A binder for this site on the S1-like domain of Pyrococcus abyssi translation initiation factor 1A faces mixed chemistry: exposed aromatic and aliphatic side chains lie beside acidic and basic ones, and covering the first group risks taking water away from the second. Every structure and outcome described here is a computational prediction, not a measurement.

Target sequence: EVIRVPLPEGNQLFGVVEQALGAGWMDVRCEDGKIRRCRIPGKLRRRVWIRVGDLVIVQPWPVQSDKRGDIVYRYT

Starting antibody Fv: VH: QVQLVQSGAEVKKPGSSVKVSCKASGGSNSLYFAHWVRQAPGQGLEWIGRILFFFGLTNYNQKFKGRATITADKSTSTAYMELSSLRSEDTAVYYCARRNLPDDGDDVYWGQGTLVTVSS VL: QIQLTQSPSSLSASVGDRVTITCSASSSILDVYWYQQKPGKAPKAWIYYPPPRISGVPSRFSGSGSGTDYTLTISSLQPEDFATYYCQQFYGGRWTFGGGTKVEIK

Modelled complex:
Amino acid sequence: EVIRVPLPEGNQLFGVVEQALGAGWMDVRCEDGKIRRCRIPGKLRRRVWIRVGDLVIVQPWPVQSDKRGDIVYRYT
Amino acid sequence: QVQLVQSGAEVKKPGSSVKVSCKASGGSNSLYFAHWVRQAPGQGLEWIGRILFFFGLTNYNQKFKGRATITADKSTSTAYMELSSLRSEDTAVYYCARRNLPDDGDDVYWGQGTLVTVSS
Amino acid sequence: QIQLTQSPSSLSASVGDRVTITCSASSSILDVYWYQQKPGKAPKAWIYYPPPRISGVPSRFSGSGSGTDYTLTISSLQPEDFATYYCQQFYGGRWTFGGGTKVEIK
Repeated sequence: EVIRVPLPEGNQLFGVVEQALGAGWMDVRCEDGKIRRCRIPGKLRRRVWIRVGDLVIVQPWPVQSDKRGDIVYRYT
Repeated sequence: QVQLVQSGAEVKKPGSSVKVSCKASGGSNSLYFAHWVRQAPGQGLEWIGRILFFFGLTNYNQKFKGRATITADKSTSTAYMELSSLRSEDTAVYYCARRNLPDDGDDVYWGQGTLVTVSS
Repeated sequence: QIQLTQSPSSLSASVGDRVTITCSASSSILDVYWYQQKPGKAPKAWIYYPPPRISGVPSRFSGSGSGTDYTLTISSLQPEDFATYYCQQFYGGRWTFGGGTKVEIK
């Protein structure tokens, strides 16, 4: 049976959480070599605990897309 | 340093499939992508797809969806690319390339290439 | 889907010349990466932008640009720079290559 998991779509990127910043923010080193300060949306934050070293999907923000993003998924 | 060694050249008939391997030696236990890129004679580079090692997550160039399958064997550090329904236009050198995630000193490591010839 | 157009497709220059290769994207992109490929060999990563040159790449190579237009410049061409150069963009984990620019020495 095939288990389907989310993959980056559009301009989304894989990233690895590098540092927790508190208040729902984390620095994520993304596959394009950039570190983005990323928000954890409240819905996701209530469902999962995200730690340094986790593989995540990052949605870059439309503004400051090289520096900011949202975490949209965490892999286990 | 990482070395990527690919399987040998193949001659195939139209309509058949080919599976090229890419074995990594050296390197760290970090996450990495294995990419597949091909180059037809006298032509430029064309990306086929990639797999994120250890997670098995794949992305494909839409041109090759339905024909290309990229897999990995973690125990042998080997990535594979299978291309089905071969045509003469698929004659090319097929390269694997590795890029670490989330590495800071980001060399892309390339295999030596595998010539696949599709002819009747 | 983004297309990268490199210009020129080939050029011939003398040792010591300044050489400029352009890479134009069909829509605005964040970065391009540059590869050098010699005949019969796999490509080598050469310049990543905005991070700097790959370790070991001579300082005569530089990359610049933003949006849709990017350049690779060789300030003083050397015999070992005879190669084909490709620009590459990745977007959502997908790689797209330009058509290549072949640099030949007169």

HC and LC mark heavy- and light-chain residues, unlabelled residues belong to the target, and numbering is sequential along each chain. Initially, the heavy-chain loops cover target Leu7, Phe14, Val16, Leu55 and Tyr75, while CDR-L3 lies against Gly10, Asn11, Leu13, Glu31 and Asp32. Salt bridges join HC Arg50 to Glu31 and LC Asp31 to Lys34.

In round 1, HC Gly105Pro is superior to the starting design by the score and is carried forward. Neither residue holds a steady target contact from this CDR-H3 position. Proline may help by restricting the loop's backbone, but the contacts offer no explanation.

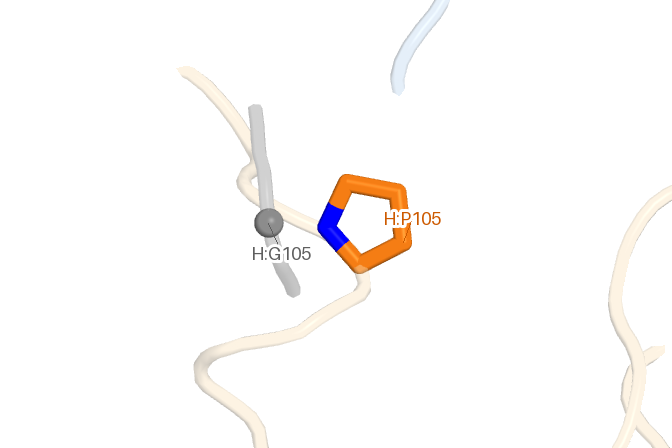
HC Gly105Pro is shown with no target residue near enough to draw, in the close-up colours of gray for the old side chain, orange for the new and blue for the target. Dashes in these pictures mark polar contacts in a single prediction; the text goes by what most predictions agree on, which may be fewer bonds.

Round 2 introduces HC Phe55Val, which the calculation strongly disfavors. The CDR-H2 phenylalanine rests on target Leu55 and Tyr75, whereas the valine variant cannot be placed reliably. Valine is also hydrophobic but may be too short to cover this patch, and the mutation is dropped.

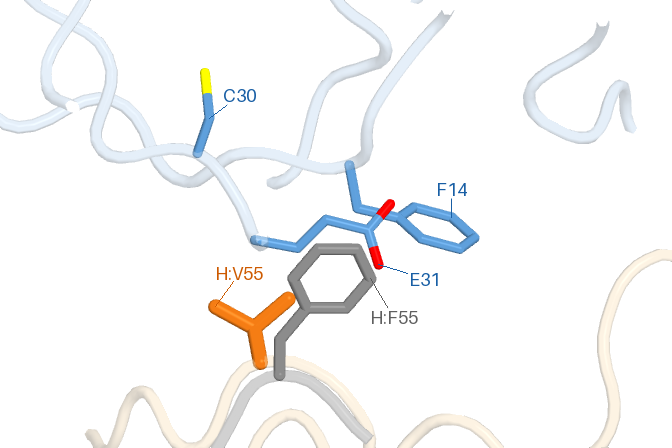
HC Phe55Val is shown with target Phe14, Cys30 and Glu31, the old binder laid onto the new pose.

HC Arg50Val, in round 3, is about level with the best design so far and is not kept. The CDR-H2 arginine touches Phe14 and pairs with Glu31, while valine does neither. Among other adjustments, HC Arg99 gains a hydrogen bond to the Glu31 backbone, which may offset the loss.

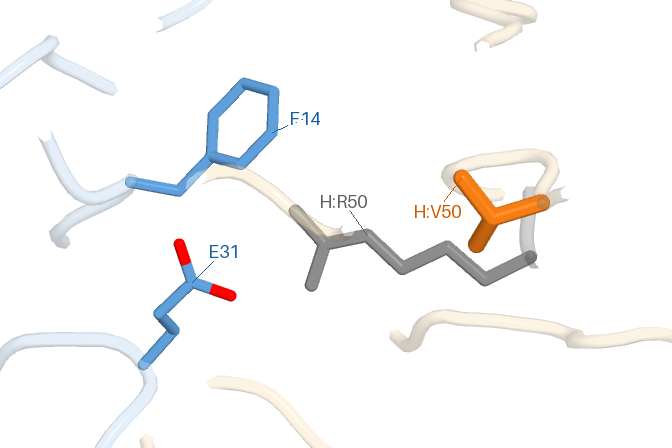
HC Arg50Val is shown beside target Phe14 and Glu31.

In round 4, LC Tyr49Phe is probably inferior by the score and is set aside. The CDR-L2 tyrosine grazes Asp32, Gly33 and Lys34, and phenylalanine settles against Gly33. A hydroxyl may suit this charged edge better, although no specific hydrogen bond supports that reading.

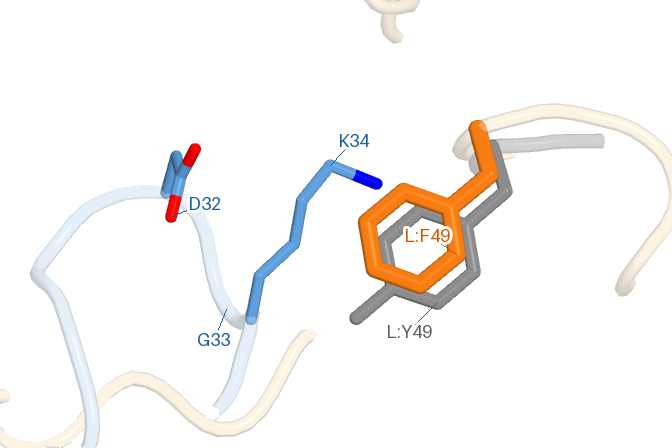
LC Tyr49Phe is shown with target Asp32, Gly33 and Lys34.

Round 5 combines HC Phe55Ile + HC Leu57Ala + HC Pro102Arg; the calculation favors the set, and it becomes the best design so far. In a shifted pose, HC Ile55 keeps Tyr75 and exchanges Leu55 for Phe14, while HC Ala57 gives up most of the leucine's packing. HC Arg102 retains the Val16 contact and trades packing against Arg29 for a hydrogen bond to the Gly53 backbone. Elsewhere in CDR-H3, HC Asp104 pairs with Arg29, HC Arg99 bonds to the Glu31 backbone and HC Pro105 meets Gly33. Fuller engagement of this loop may explain the gain, which cannot be assigned to one mutation.

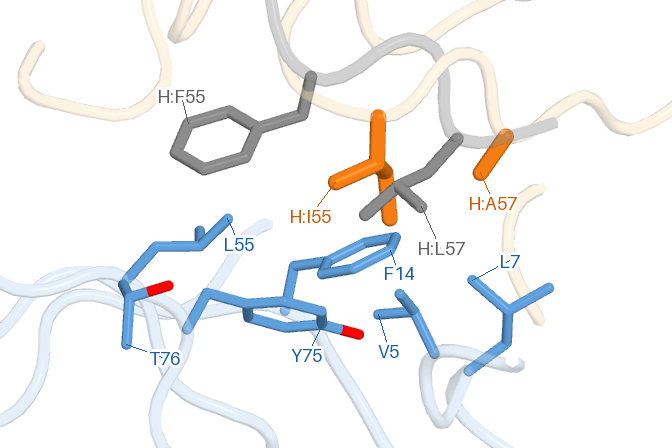
HC Phe55Ile + HC Leu57Ala are shown among target residues including Leu7, Phe14, Leu55 and Tyr75.

The framework mutation LC Tyr48Asn leaves the score essentially unchanged in round 6 and is not retained. Neither side chain engages the target steadily, consistent with a position outside the interface.

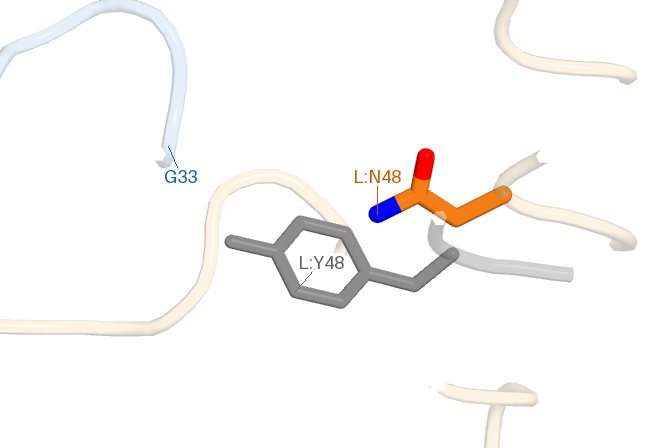
LC Tyr48Asn is shown with target Gly33.

In round 7, HC Arg50Leu + HC Asp104Trp + HC Pro105Gln is far inferior by the score and is discarded. The original residues supply salt bridges to Glu31 and Arg29 and a contact with Gly33, and no dependable pose emerges for their replacements. Because valine is tolerated at HC position 50 in round 3, loss of that salt bridge alone is an unlikely cause.

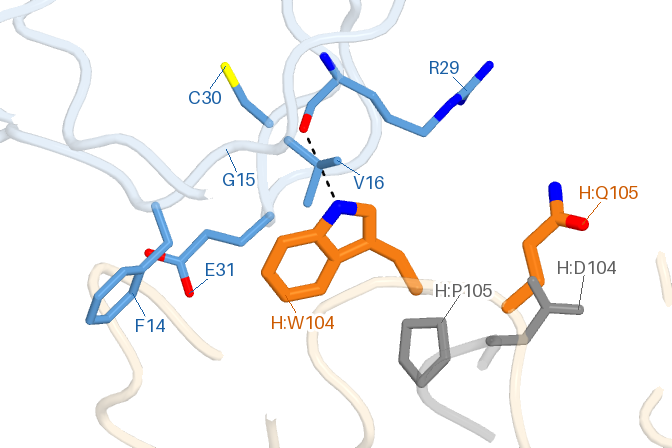
HC Asp104Trp + HC Pro105Gln are shown near target Phe14, Val16, Arg29 and Glu31, the old binder laid onto the new pose.

Round 8 brings HC Ser28Phe + HC Phe54Ile + LC Phe90Tyr, which is disfavored by the calculation and not kept. HC position 28 stays off the target, and HC Ile54 only brushes Leu55, where phenylalanine packs. LC Tyr90 gains hydrogen bonding to Glu31 but loses Leu13, and CDR-H3 gives up links to Arg29, the Glu31 backbone and Gly33. These losses may outweigh the new contacts.

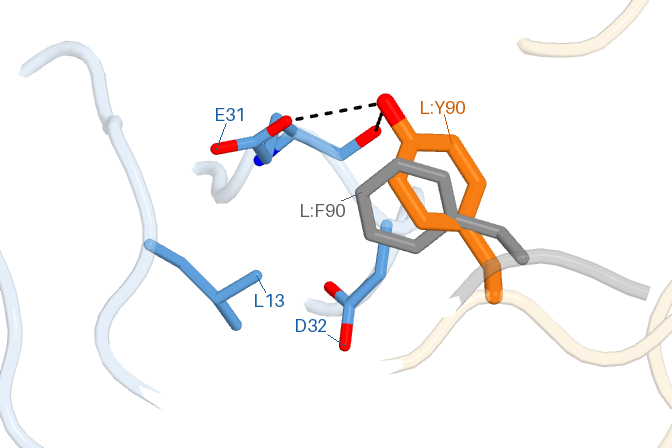
LC Phe90Tyr is shown with target Leu13, Glu31 and Asp32.

With HC Leu101Glu + HC Asp104Gln + LC Tyr49Trp, round 9 is far inferior by the score, and the best design so far stands. Beforehand, HC Leu101 lies against Val16 and Glu31, HC Asp104 pairs with Arg29, and LC Tyr49 has no steady contact. The variant has no reliable pose. Placing a carboxylate between a hydrophobic residue and another acid is a plausible penalty, though it is not tested alone.

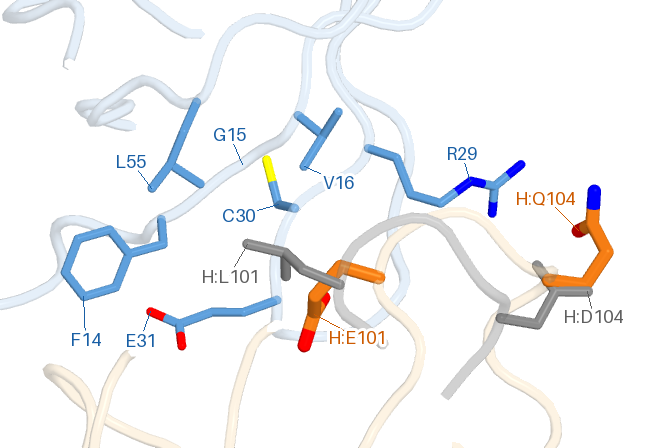
HC Leu101Glu + HC Asp104Gln are shown among target residues including Phe14, Val16, Arg29 and Glu31.

In round 10, LC Gly93Arg is disfavored by the calculation and dropped. Where glycine makes no steady contact, arginine reaches from CDR-L3 to hydrogen bond with the backbone of Pro8, Gly10 and Gln12. However, HC Ile55 moves from Phe14 to Leu55, and HC Pro105 leaves Gly33. The added bonds may not repay this rearrangement or the loss of glycine's flexibility.

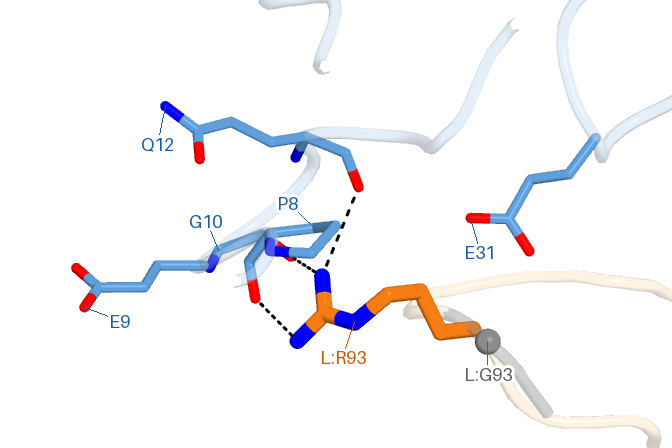
LC Gly93Arg is shown with target Pro8, Glu9, Gly10, Gln12 and Glu31.

Round 11 makes HC Gly56Asp + HC Asp106Gly + LC Arg53Leu, which is superior by the score, and all three are carried forward. These positions, in CDR-H2, CDR-H3 and CDR-L2 respectively, lack steady target contacts both before and after. Loop shape or charge distribution could be responsible, but direct contacts do not explain the gain.

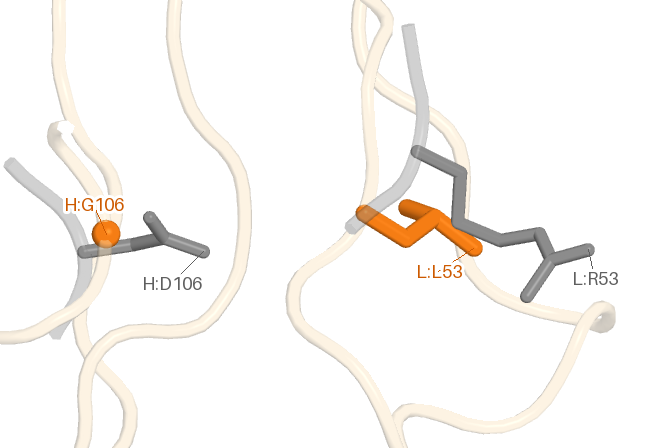
LC Arg53Leu + HC Asp106Gly are shown with the old binder laid onto the new pose and no target residue near enough to draw.

HC Arg102Pro + LC Leu30Asp + LC Phe90Trp, in round 12, is strongly disfavored by the calculation and discarded. HC Arg102 by now only skims Val16, Arg29 and Gly53, whereas proline packs against Arg29 and bonds to it through the backbone. LC Asp30 turns a glancing contact with Ser65 into a hydrogen bond. Meanwhile LC Trp90 loses Leu13, HC Phe54 loses Leu55 and HC Ile55 loses Phe14. Other packing appears, so the contacts do not readily explain so large a decline.

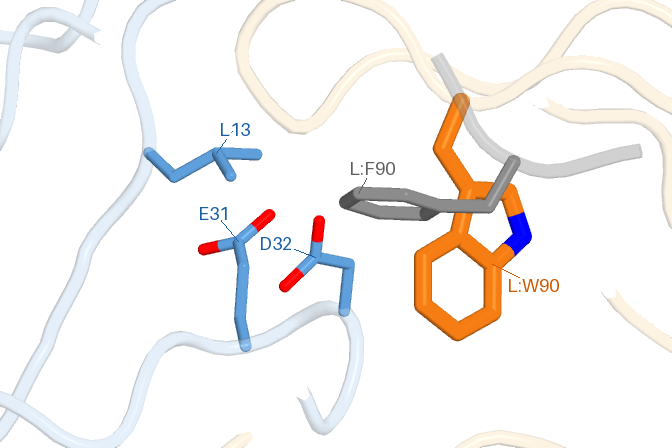
LC Phe90Trp is shown with target Leu13, Glu31 and Asp32.

In round 13, HC Asp104Gly is neither favored nor disfavored, and aspartate stays. In the best design so far it makes only marginal contact with Arg29, as does glycine. The salt bridge seen in round 5 thus appears unnecessary in this background.

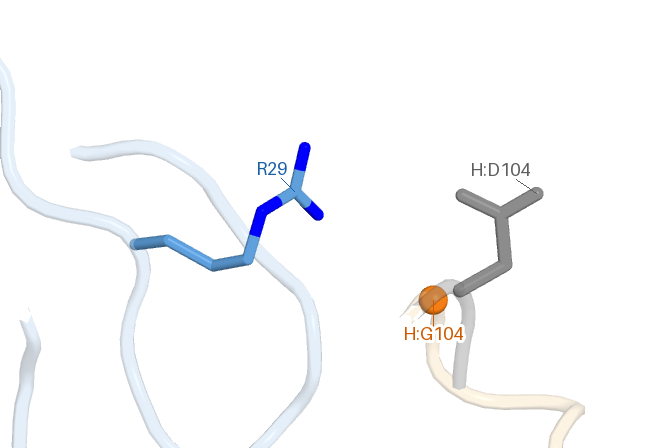
HC Asp104Gly is shown beside target Arg29.

Round 14 tries HC Phe33Thr + HC Arg50His + LC Tyr91Thr, which is inferior by the score and not adopted. Both heavy-chain positions lose their contacts: packing on Phe14 and Glu31 from CDR-H1, and the Glu31 salt bridge from CDR-H2. LC Thr91 keeps Asn11, adds Leu13 and bonds to the Gly10 backbone, but the pose shifts and HC Leu101 leaves Val16. Poorer coverage of Phe14 and Val16 is a possible cause.

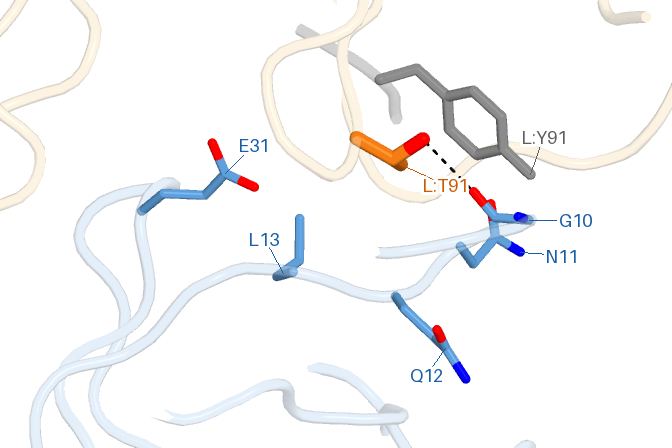
LC Tyr91Thr is shown with target Gly10, Asn11, Gln12, Leu13 and Glu31.

For HC Phe54Ile + LC Asp31Tyr + LC Phe90Tyr in round 15, the score is about the same, and the set is not kept. HC Ile54 again loosens the Leu55 contact. LC Tyr31 replaces the Lys34 salt bridge with packing and a hydrogen bond to Asp32, and LC Tyr90 exchanges Leu13 for a hydrogen bond to Glu31. The gains and losses may roughly cancel.

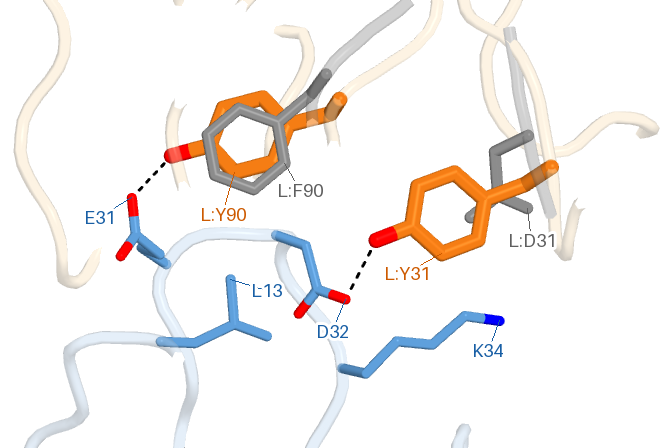
LC Phe90Tyr + LC Asp31Tyr are shown with target Leu13, Glu31, Asp32 and Lys34.

In round 16, HC Arg102Pro + HC Gly106Glu + LC Pro50Thr is heavily disfavored by the calculation and dropped. The replaced residues touch the target lightly or not at all, yet the variant yields no trustworthy pose. Proline at HC position 102 is shared with round 12 and may constrain CDR-H3 unhelpfully in this background, although the starting design accommodates it and neither round isolates it.

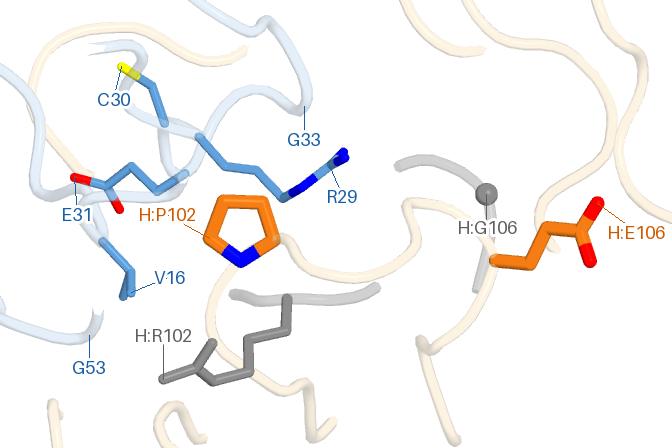
HC Arg102Pro + HC Gly106Glu are shown among target residues including Val16, Arg29, Gly33 and Gly53.

HC Arg99Asn roughly ties with the best design so far in round 17, and arginine is retained. The shorter asparagine loses the hydrogen bond from CDR-H3 to the Glu31 backbone and forms nothing in its place, suggesting that this bond adds little to predicted binding.

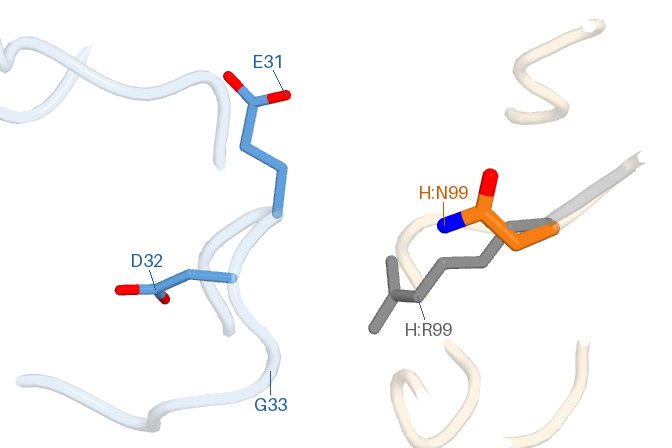
HC Arg99Asn is shown with target Glu31, Asp32 and Gly33.

In round 18, HC Arg50Tyr is favored by the calculation and carried forward. The Glu31 salt bridge gives way to packing against Phe14. HC Asn59 also gains Leu7 and LC Leu30 gains Lys34, while some contacts lapse, including that of HC Ile55 with Phe14. Valine, which makes no steady contact here, is neutral in round 3, so the benefit plausibly comes from an aromatic ring reaching Phe14 rather than from removing the charge.

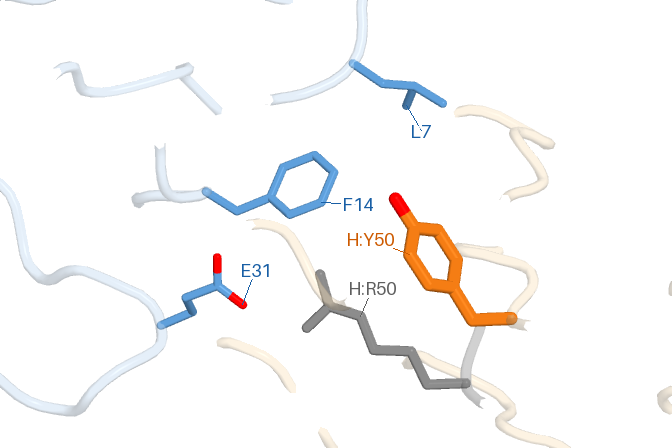
HC Arg50Tyr is shown with target Leu7, Phe14 and Glu31.

Round 19 applies HC Leu52Asp + HC Ile55Phe + HC Arg99Asn, which is inferior by the score and not kept. The antibody adopts a different pose: HC position 52 leaves Phe14 for Gln64 and a salt bridge with Arg68, HC position 55 leaves Tyr75 for Arg37, Lys67 and Arg68, and HC Asn99 lacks the bond to Glu31. Since HC Phe55 and HC Asn99 are each tolerated earlier, a charge introduced against Phe14 is the likeliest cause, though this remains an inference.

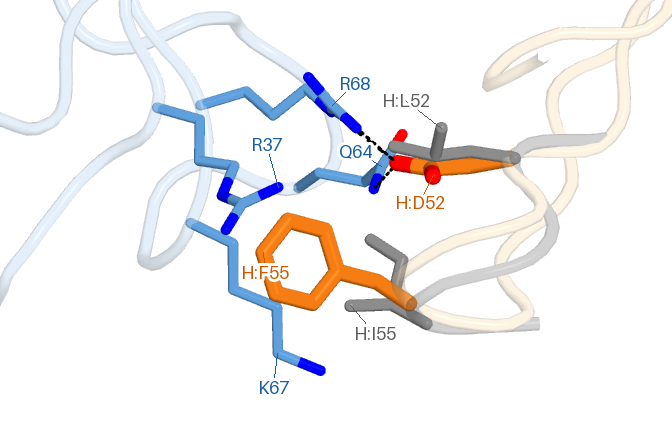
HC Ile55Phe + HC Leu52Asp are shown with target Arg37, Gln64, Lys67 and Arg68, the old binder laid onto the new pose.

The best design overall is that of round 18, which is far superior to the start by the score and has a confidently predicted interface. It carries HC Arg50Tyr + HC Phe55Ile + HC Gly56Asp + HC Leu57Ala + HC Pro102Arg + HC Gly105Pro + HC Asp106Gly + LC Arg53Leu.

Final sequence: VH: QVQLVQSGAEVKKPGSSVKVSCKASGGSNSLYFAHWVRQAPGQGLEWIGYILFFIDATNYNQKFKGRATITADKSTSTAYMELSSLRSEDTAVYYCARRNLRDDPGDVYWGQGTLVTVSS VL: QIQLTQSPSSLSASVGDRVTITCSASSSILDVYWYQQKPGKAPKAWIYYPPPLISGVPSRFSGSGSGTDYTLTISSLQPEDFATYYCQQFYGGRWTFGGGTKVEIK

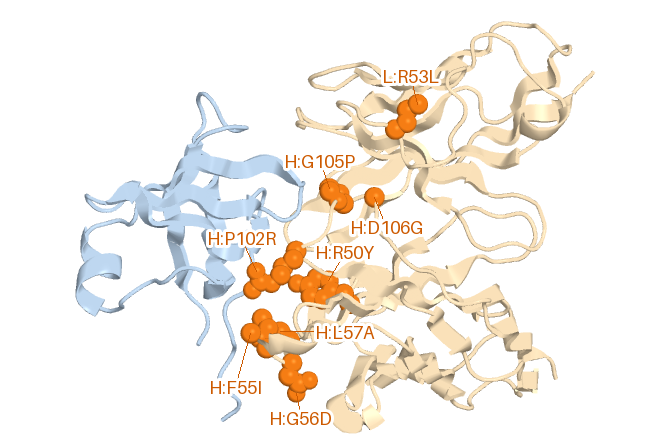
The whole final complex is shown with the target pale blue, the binder pale orange and the side chains that differ from the start as orange spheres.

For this target, the predictions favor an aromatic and aliphatic enclosure around Phe14, supplied by HC Phe33, HC Tyr50, HC Leu52 and HC Leu101, the last of which also covers Val16. Large hydrophobic side chains extend it, with HC Phe54 on Leu55 and HC Ile55 on Tyr75. Proline is favored at HC position 105, which ends up against Asp32 and Gly33. Along the polar edge, the rings of LC Phe90 and LC Tyr91 provide packing, the backbones of LC Gly92 and LC Gly93 hydrogen bond to Glu31, LC Arg94 bonds to the backbone of Pro8 and Gly10, and LC Asp31 pairs with Lys34.

The predictions disfavor valine at HC position 55, arginine at LC position 93 and probably phenylalanine at LC position 49. Combined mutations argue, less directly, against acids at HC positions 52 and 101, a small residue at HC position 33 and a return to proline at HC position 102. Heavy-chain salt bridges to Glu31 and Arg29 appear dispensable, and extra hydrogen bonds do not reliably improve predicted binding, so the calculations favor keeping the hydrophobic patch covered before adding polar contacts.